# Designing a minibinder against an Lrp/AsnC family regulator

This site on an Lrp/AsnC family transcriptional regulator poses a problem of mixed chemistry. A helix displays both greasy and charged side chains, next to a strand rich in threonine. A binder has to cover the nonpolar surface while compensating any polar groups it shields from water.

Target sequence: MDEILKILEEDARISYKELAEITGLTEEEVEEKVKEYVNKGVIKRFKTVIDLEKVGEEKVYAMVDLQLNPVRGEGYDLTAKRISNFPQVKEVYLVSGAHDLSVLVEGDTIKDVAFFVSDKLATLDRVYHTTTHFILKKYKEYGEILFETEKNHRLAISL

Starting binder, 63 residues: SRFIELLREALRQLPGFTPEDVEAFVEFFERDPTGVTFEEDENGEISSDGEAFLEFLRRQAQR

Computed backbone of the complex, before any changes:
């Protein structure tokens, strides 16, 4: 993987000046490469990871396992793409094991999530079974720890 | 079951949950297992999964 992409994956706010120093490129070359990656869709977007519990604006999440009826000559792509079009669906995976697709559902309330599953996912033609795993607490997401560590506790006491 | 009774009680405390919503959610919960064990032990104790889910609902009621 290109060094620019590796660095941006770890620090999206790094300056082009710093990227140029690390890579041995000019700032203009770095800027050109980053623009081309965005234009070609190699870089999809820049995103901020936020601890929504600390903001007090938590949503409800569930990981929903789907089992699909087999259809000769048809893979899972059509169903996965159809599911991907629901705005409540944040992630869709084809997975190994006892179920076929794994889907992350987001809603404002537990009612919204449960009824989306029953009304929109469980009713798809190829879906014959759903298993809904409500996410009760997030401990780590995108590599970011979402709980207080021993280090933070000690700092609070010493001040 | 005892868990289902406790589930109904917790759901009634949620803002915007009508009596119809409570029964619809219980039906969903019974038909489409949410990964929470409904079973009670020999002493009538709710599973740790069941207790965690009820605590989650109590936190939702405070929002």
């Amino acid at each position: 993987m290109d060094e620019i992409l590796k660095i941006l994956e770890e620090d999206a706010r790094i300056s082009y000046k710093e990227l140029a120093e690390i890579t041995g490129l000019t700032e203009e070359e770095v800027e050109e490469k980053v623009k081309e990656y965005v234009n070609k869709g190699v870089i999809k977007r820049f995103k901020t990871v936020i601890d929504l519990e600390k903001v007090g604006e938590e949503k409800v999440y569930a990981m929903v396992d789907l089992q699909l009826n087999p259809v000769r000559g048809e893979g899972y792509d059509l169903t996965a793409k159809r599911i991907s079009n629901f705005p409540q669906v944040k992630e869709v995976y084809l997975v190994s094991g006892a179920h076929d697709l794994s889907v992350l559902v987001e809603g404002d309330t537990i009612k919204d999530v449960a009824f989306f599953v029953s009304d929109k996912l469980a009713t798809l033609d190829r879906v014959y079974h759903t298993t809904t795993h409500f996410i009760l607490k997030k401990y780590k997401e995108y590599g970011e720890i979402l709980f207080e560590t021993e280090k933070n506790h000690r700092l609070a006491i010493s001040l | 079951s005892r868990f289902i009774e406790l589930l109904r009680e917790a759901l009634r405390q949620l803002p915007g949950f009508t009596p119809e919503d409570v029964e619809a959610f219980v039906e969903f919960f019974e038909r489409d297992p949410t990964g929470v064990t409904f079973e009670e032990d020999e002493n009538g104790e709710i599973s740790s999964d069941g207790e965690a889910f009820l605590e989650f609902l109590r936190r939702q009621a405070q929002r």

Every structure and binding outcome here comes from computation, and none from experiment. Each candidate is compared with the parent, the best design up to that point. Residues numbered above 100 belong to the target, and lower numbers belong to the binder unless stated otherwise.

## The loop after helix 2 and the edge of helix 3

If the starting design acquires P33G, which way does binding move?

Prediction: upward, most likely. Proline and glycine both only graze T131, so the contacts do not explain the gain. Glycine may let this loop settle into a shape that proline's ring forbids. P33G is carried forward.

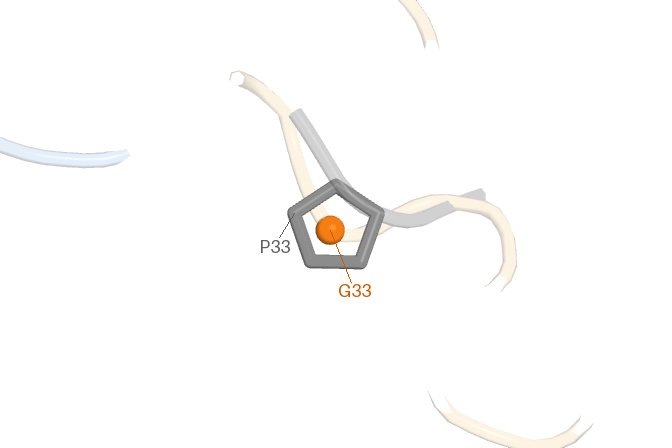
P33G, with no target residue near enough to draw; close-ups show the old side chain in gray, the new one in orange and target residues in blue. Each close-up shows one of several predicted models, with close polar atoms joined by dashes; the text counts only contacts that most of the models share.

Should A52R be avoided?

Prediction: not necessarily; it is about neutral. Arginine in helix 3 brushes L136 as lightly as alanine does, and finds no charged partner. Elsewhere, F56 reaches I110 while T34 loses F134. The parent stays.

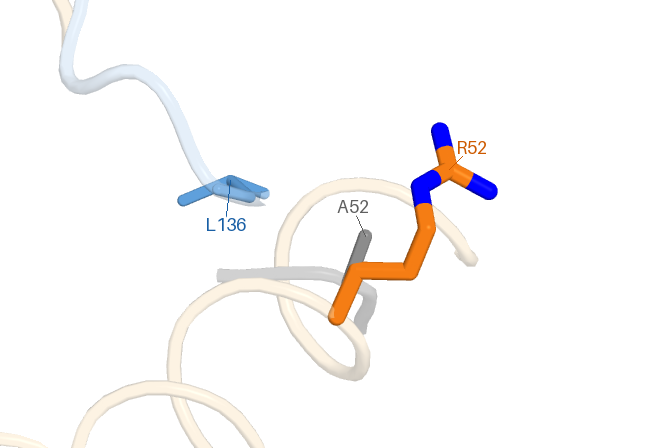
A52R beside target L136.

True or false: T34M+A52R changes binding very little.

Prediction: false; binding improves. T34 rests against F134, whereas the longer, flexible methionine covers both F134 and T132. R52 still only skims L136, and since A52R alone is neutral, T34M probably supplies the gain.

The surroundings shift too. G33 forms a backbone-to-backbone hydrogen bond with T130, D21 meets F115 and F28 meets S118, while F17 leaves I110 and both F25 and F28 leave F134. Both edits are carried forward.

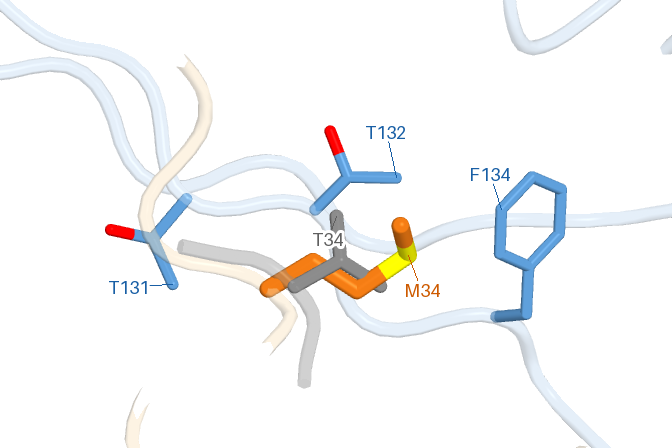
T34M with target T131, T132 and F134.

## Helix 2 and the target's helix

Is D21L+F25W+R59V likely to make the binder stickier?

Prediction: no, far less sticky. The candidate cannot be placed on the target with confidence, so its contacts are unknown. In the parent, D21 forms a salt bridge with K111, F25 lies against I110 and A114, and R59 grazes L136. Leucine cannot pair with a charge and tryptophan may be too bulky, but no edit can be singled out. The parent stays.

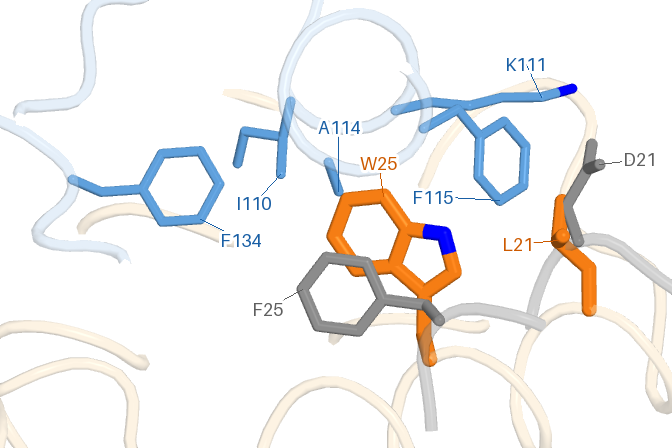
F25W and D21L with target I110, K111, A114, F115 and F134.

Does A24R+I46P+S47T reduce binding?

Prediction: no, it increases it. Arginine keeps the contact that A24 has with F115 and adds a salt bridge to D119. Its long chain suits a spot where an aromatic ring neighbors an acid. Loop positions 46 and 47 have no lasting hold on the target before or after. The salt bridge is a plausible cause, though the loop edits could help through the fold. All three are carried forward.

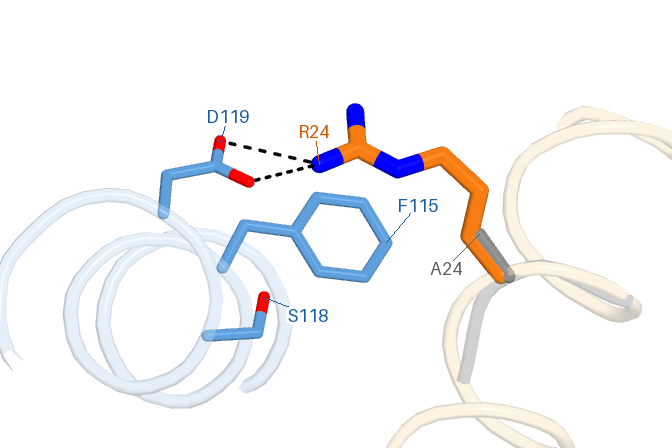
A24R with target F115, S118 and D119.

With D21N+R59N+R63N in the parent, which direction does binding take?

Prediction: downward, most likely. N21 still lies against K111 and F115 but, being uncharged, loses the salt bridge. N59 gives up a faint touch on L136. N63 loses arginine's hydrogen bond to the backbone of target E58 and now only brushes that residue. Either lost polar link could matter, and the edits are dropped.

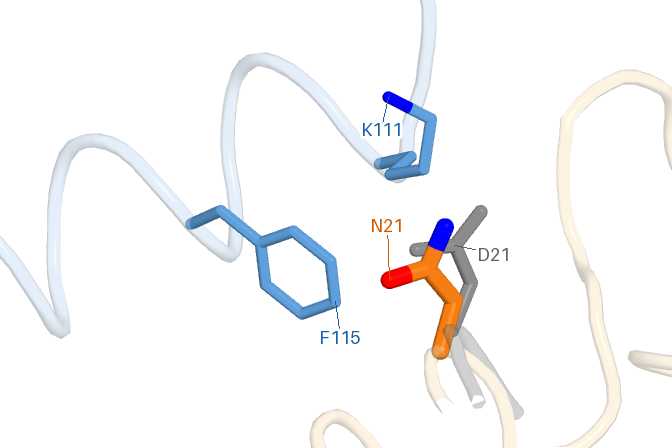
D21N with target K111 and F115.

## The loops and the aromatic face

Is G35L an edit to avoid?

Prediction: yes, binding drops. Neither residue engages the target steadily, but nearby D32 stops nestling against T130. Leucine allows fewer backbone shapes than glycine, so it may disturb the loop that presents D32 to the strand. G35 stays.

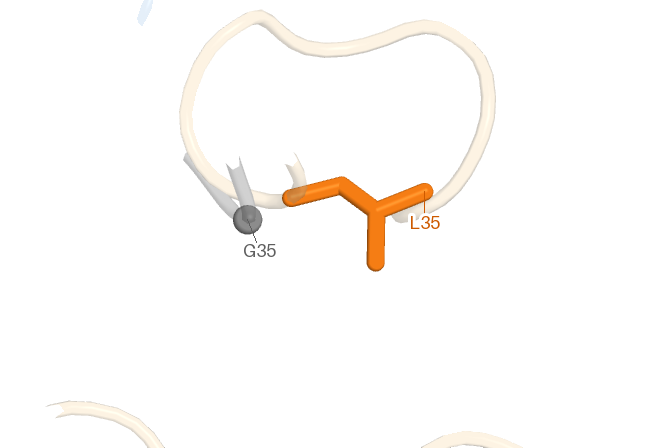
G35L, with no target residue near enough to draw.

True or false: D21E+R24N+F25A leaves binding much as it is.

Prediction: false; binding deteriorates sharply. E21 preserves the salt bridge to K111. N24 keeps F115 but loses the bridge to D119, and A25 touches F115 instead of covering I110 and A114. F28 also slips off A114 and T132, and D32 loosens against T130.

New contacts from L14 to I110 and from F29 to F134 do not compensate. Losing a large ring and a charge pair together probably unseats helix 2. The parent stays.

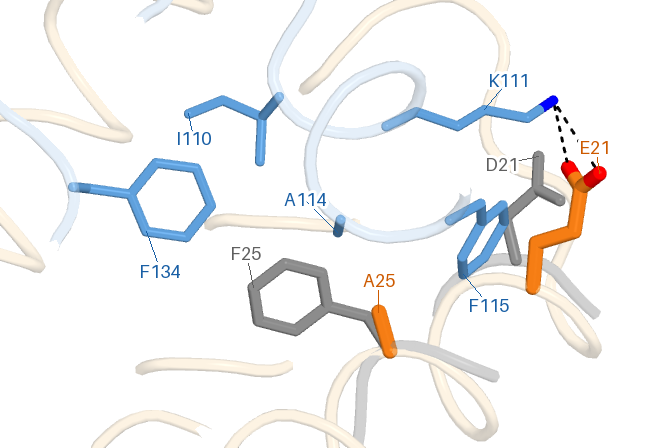
D21E and F25A with target I110, K111, A114, F115 and F134.

Is the binder likely to be stickier with G35L+F56Y?

Prediction: no, likely less sticky. In helix 3, Y56 keeps I110 and L136 but lacks phenylalanine's contact with F134. L35 again stays clear of the target, and D32 again loosens against T130. G35L is unfavorable on its own, so it could account for this drop. Neither edit is kept.

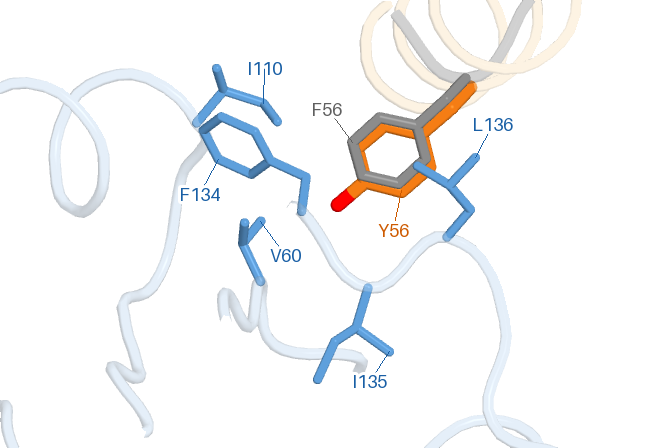
F56Y with target V60, I110, F134, I135 and L136.

Does F28I+D32T+L57I weaken binding?

Prediction: yes, greatly. F28 spans A114, V117 and T132, bridging the target's helix and strand, while the shorter isoleucine meets only F115. D32 hydrogen-bonds to T130 and T132, including the latter's backbone, whereas T32 just grazes T130. I57 keeps leucine's contact with I110.

G33 also loses its backbone bond, although R24 gains a hydrogen bond to S118 and F25 reaches F134. Positions 28 and 32 are the likeliest sources of the loss, with their shares unknown. The parent stays.

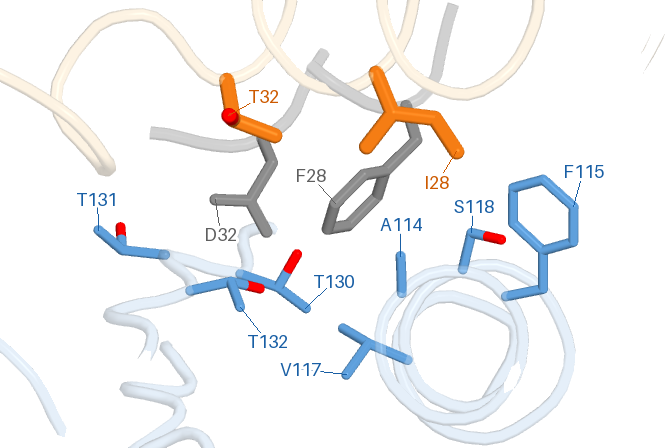
D32T and F28I with target A114, F115, V117, S118, T130, T131 and T132.

Suppose the parent acquires F17D: where does binding go?

Prediction: downward, most likely. F17, in the loop before helix 2, leans on K111. Aspartate keeps that contact and adds a salt bridge, and F25 picks up F134, so the contacts alone do not explain the decline. The ring may shield the lysine's carbon chain or support the binder's fold, and K111 already has a partner in D21. F17 stays.

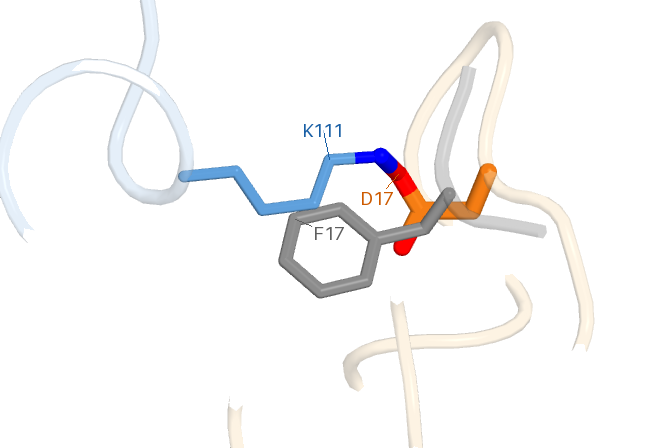
F17D beside target K111.

Should G33A be avoided?

Prediction: yes, binding falls. G33's backbone hydrogen bond with T130 gives way to glancing contacts between alanine and H129, T130 and T131. F25 gains F134, which is not enough. Since proline also fares worse than glycine here, the loop probably needs glycine's small size or backbone freedom. G33 stays.

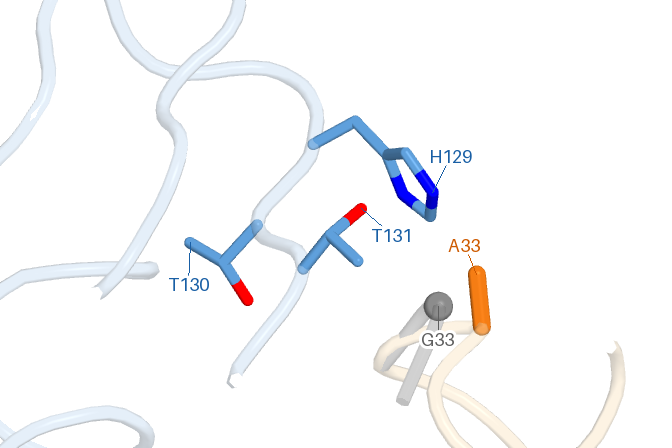
G33A with target H129, T130 and T131.

## Across helices 2 and 3

True or false: D21H+R24M+R59M makes little difference to binding.

Prediction: false; binding deteriorates. H21 and M24 keep their predecessors' surface contacts, but the salt bridges to K111 and D119 both vanish. M59 loses the light touch on L136. F25 moves from I110 to F134, F28 trades A114 and T132 for A122, and L14 reaches I110. The charge pairs may help hold helix 2 in register, though no edit is isolated. The parent stays.

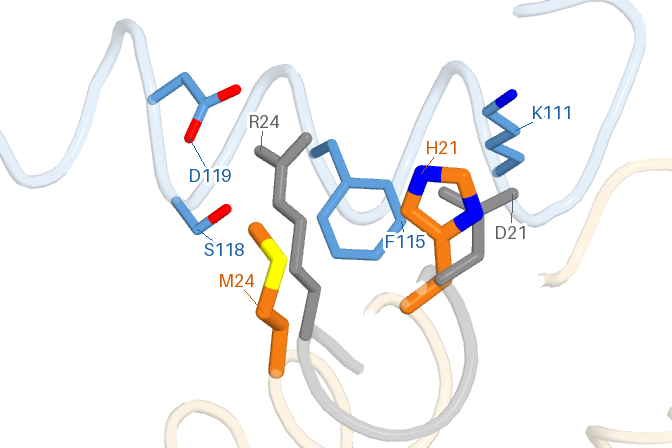
D21H and R24M with target K111, F115, S118 and D119.

Is F17R+F28L+R59K likely to give a stickier binder?

Prediction: no, a much less sticky one. R17 brings a positive charge near K111 and scarcely contacts it, and K111 loses both its hydrogen bond from the G16 backbone and its salt bridge with D21. L28 meets S118 in place of A114, V117 and T132, so leucine, like isoleucine, fails to reproduce the ring's reach. K59 leaves L136, and D32 loosens against T130. Repulsion and poorer filling may both contribute, and the edits are dropped.

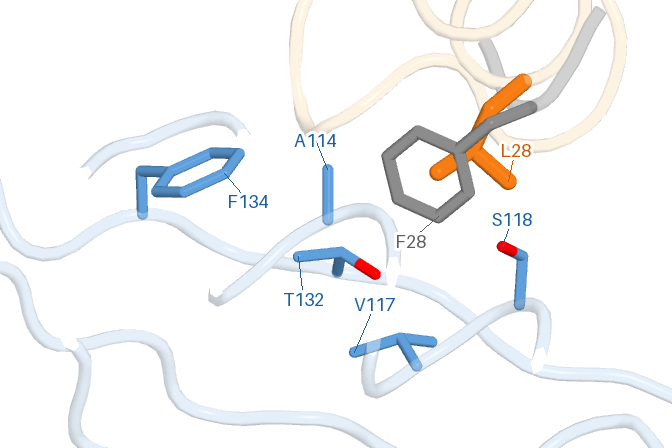
F28L with target A114, V117, S118, T132 and F134.

Does F56Y alone reduce binding?

Prediction: no, binding holds about level. Tyrosine loses F134 but keeps an aromatic ring against I110 and L136, which appears sufficient. This points to G35L as the cause of the drop when the two are combined. With no gain, the parent keeps F56.

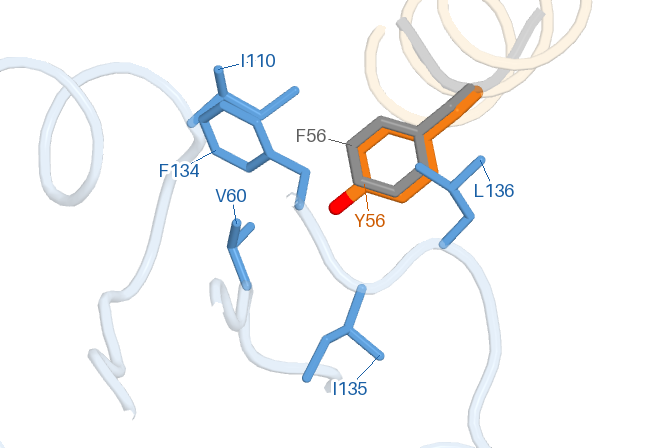
F56Y with target V60, I110, F134, I135 and L136.

If the parent takes on F25L+F56S+Q60S, which way does binding move?

Prediction: steeply downward. L25 touches F115 instead of I110 and A114. S56 abandons I110, F134 and L136, and S60 loses glutamine's contact with I110. On the strand, G33 loses its bond to T130 and M34 leaves T132.

F28 and F29 reach F134 and F53 reaches L136, without making up the difference. Shrinking three side chains around I110 probably leaves this nonpolar patch poorly covered. The parent stays.

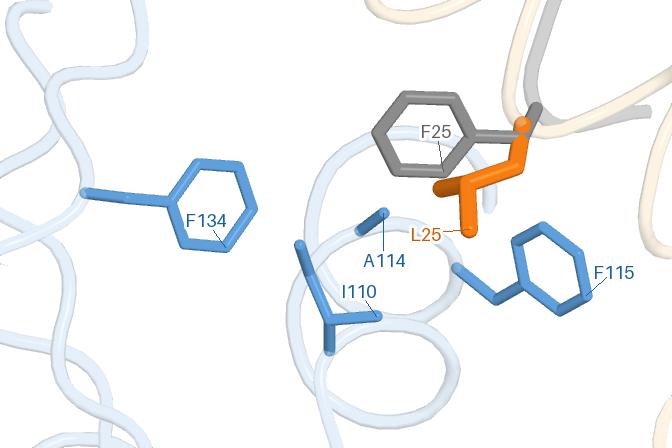
F25L with target I110, A114, F115 and F134.

## What the target asks of a binder

The best design overall carries A24R+P33G+T34M+I46P+S47T+A52R. It is predicted to bind far better than the start, with a confidently modelled interface.

Final sequence: SRFIELLREALRQLPGFTPEDVERFVEFFERDGMGVTFEEDENGEPTSDGERFLEFLRRQAQR

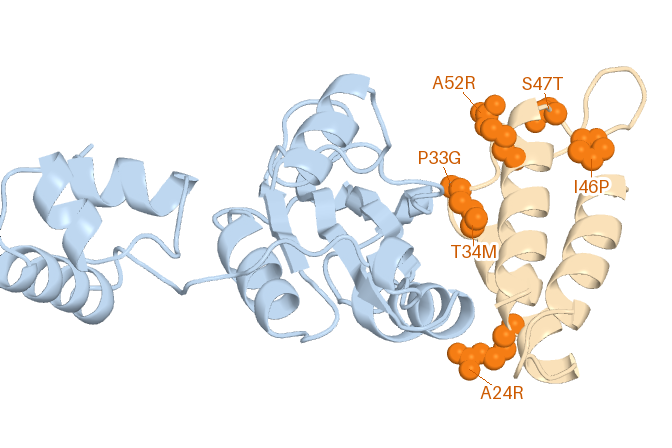
The final complex, with the target in pale blue, the binder in pale orange and side chains that differ from the start as orange spheres.

The predictions favor large aromatic side chains over the nonpolar center: F25 against I110 and A114, F28 between the target's helix and strand, and phenylalanine or tyrosine at 56 against I110 and L136. F53, L57 and Q60 complete that cover. Around it, they favor an acid at 21 for K111 and arginine at 24 for D119. Most of this evidence comes from combined edits, so individual contributions are uncertain.

Along the strand, the models favor D32 for hydrogen bonds to T130 and T132, glycine at 33 and 35, and methionine at 34 over T132 and F134. Position 52 accepts alanine or arginine. The predictions argue against shrinking the central rings, removing the charge pairs, replacing the glycines at 33 and 35, or exchanging F17 for a charged residue, even one that gains a salt bridge.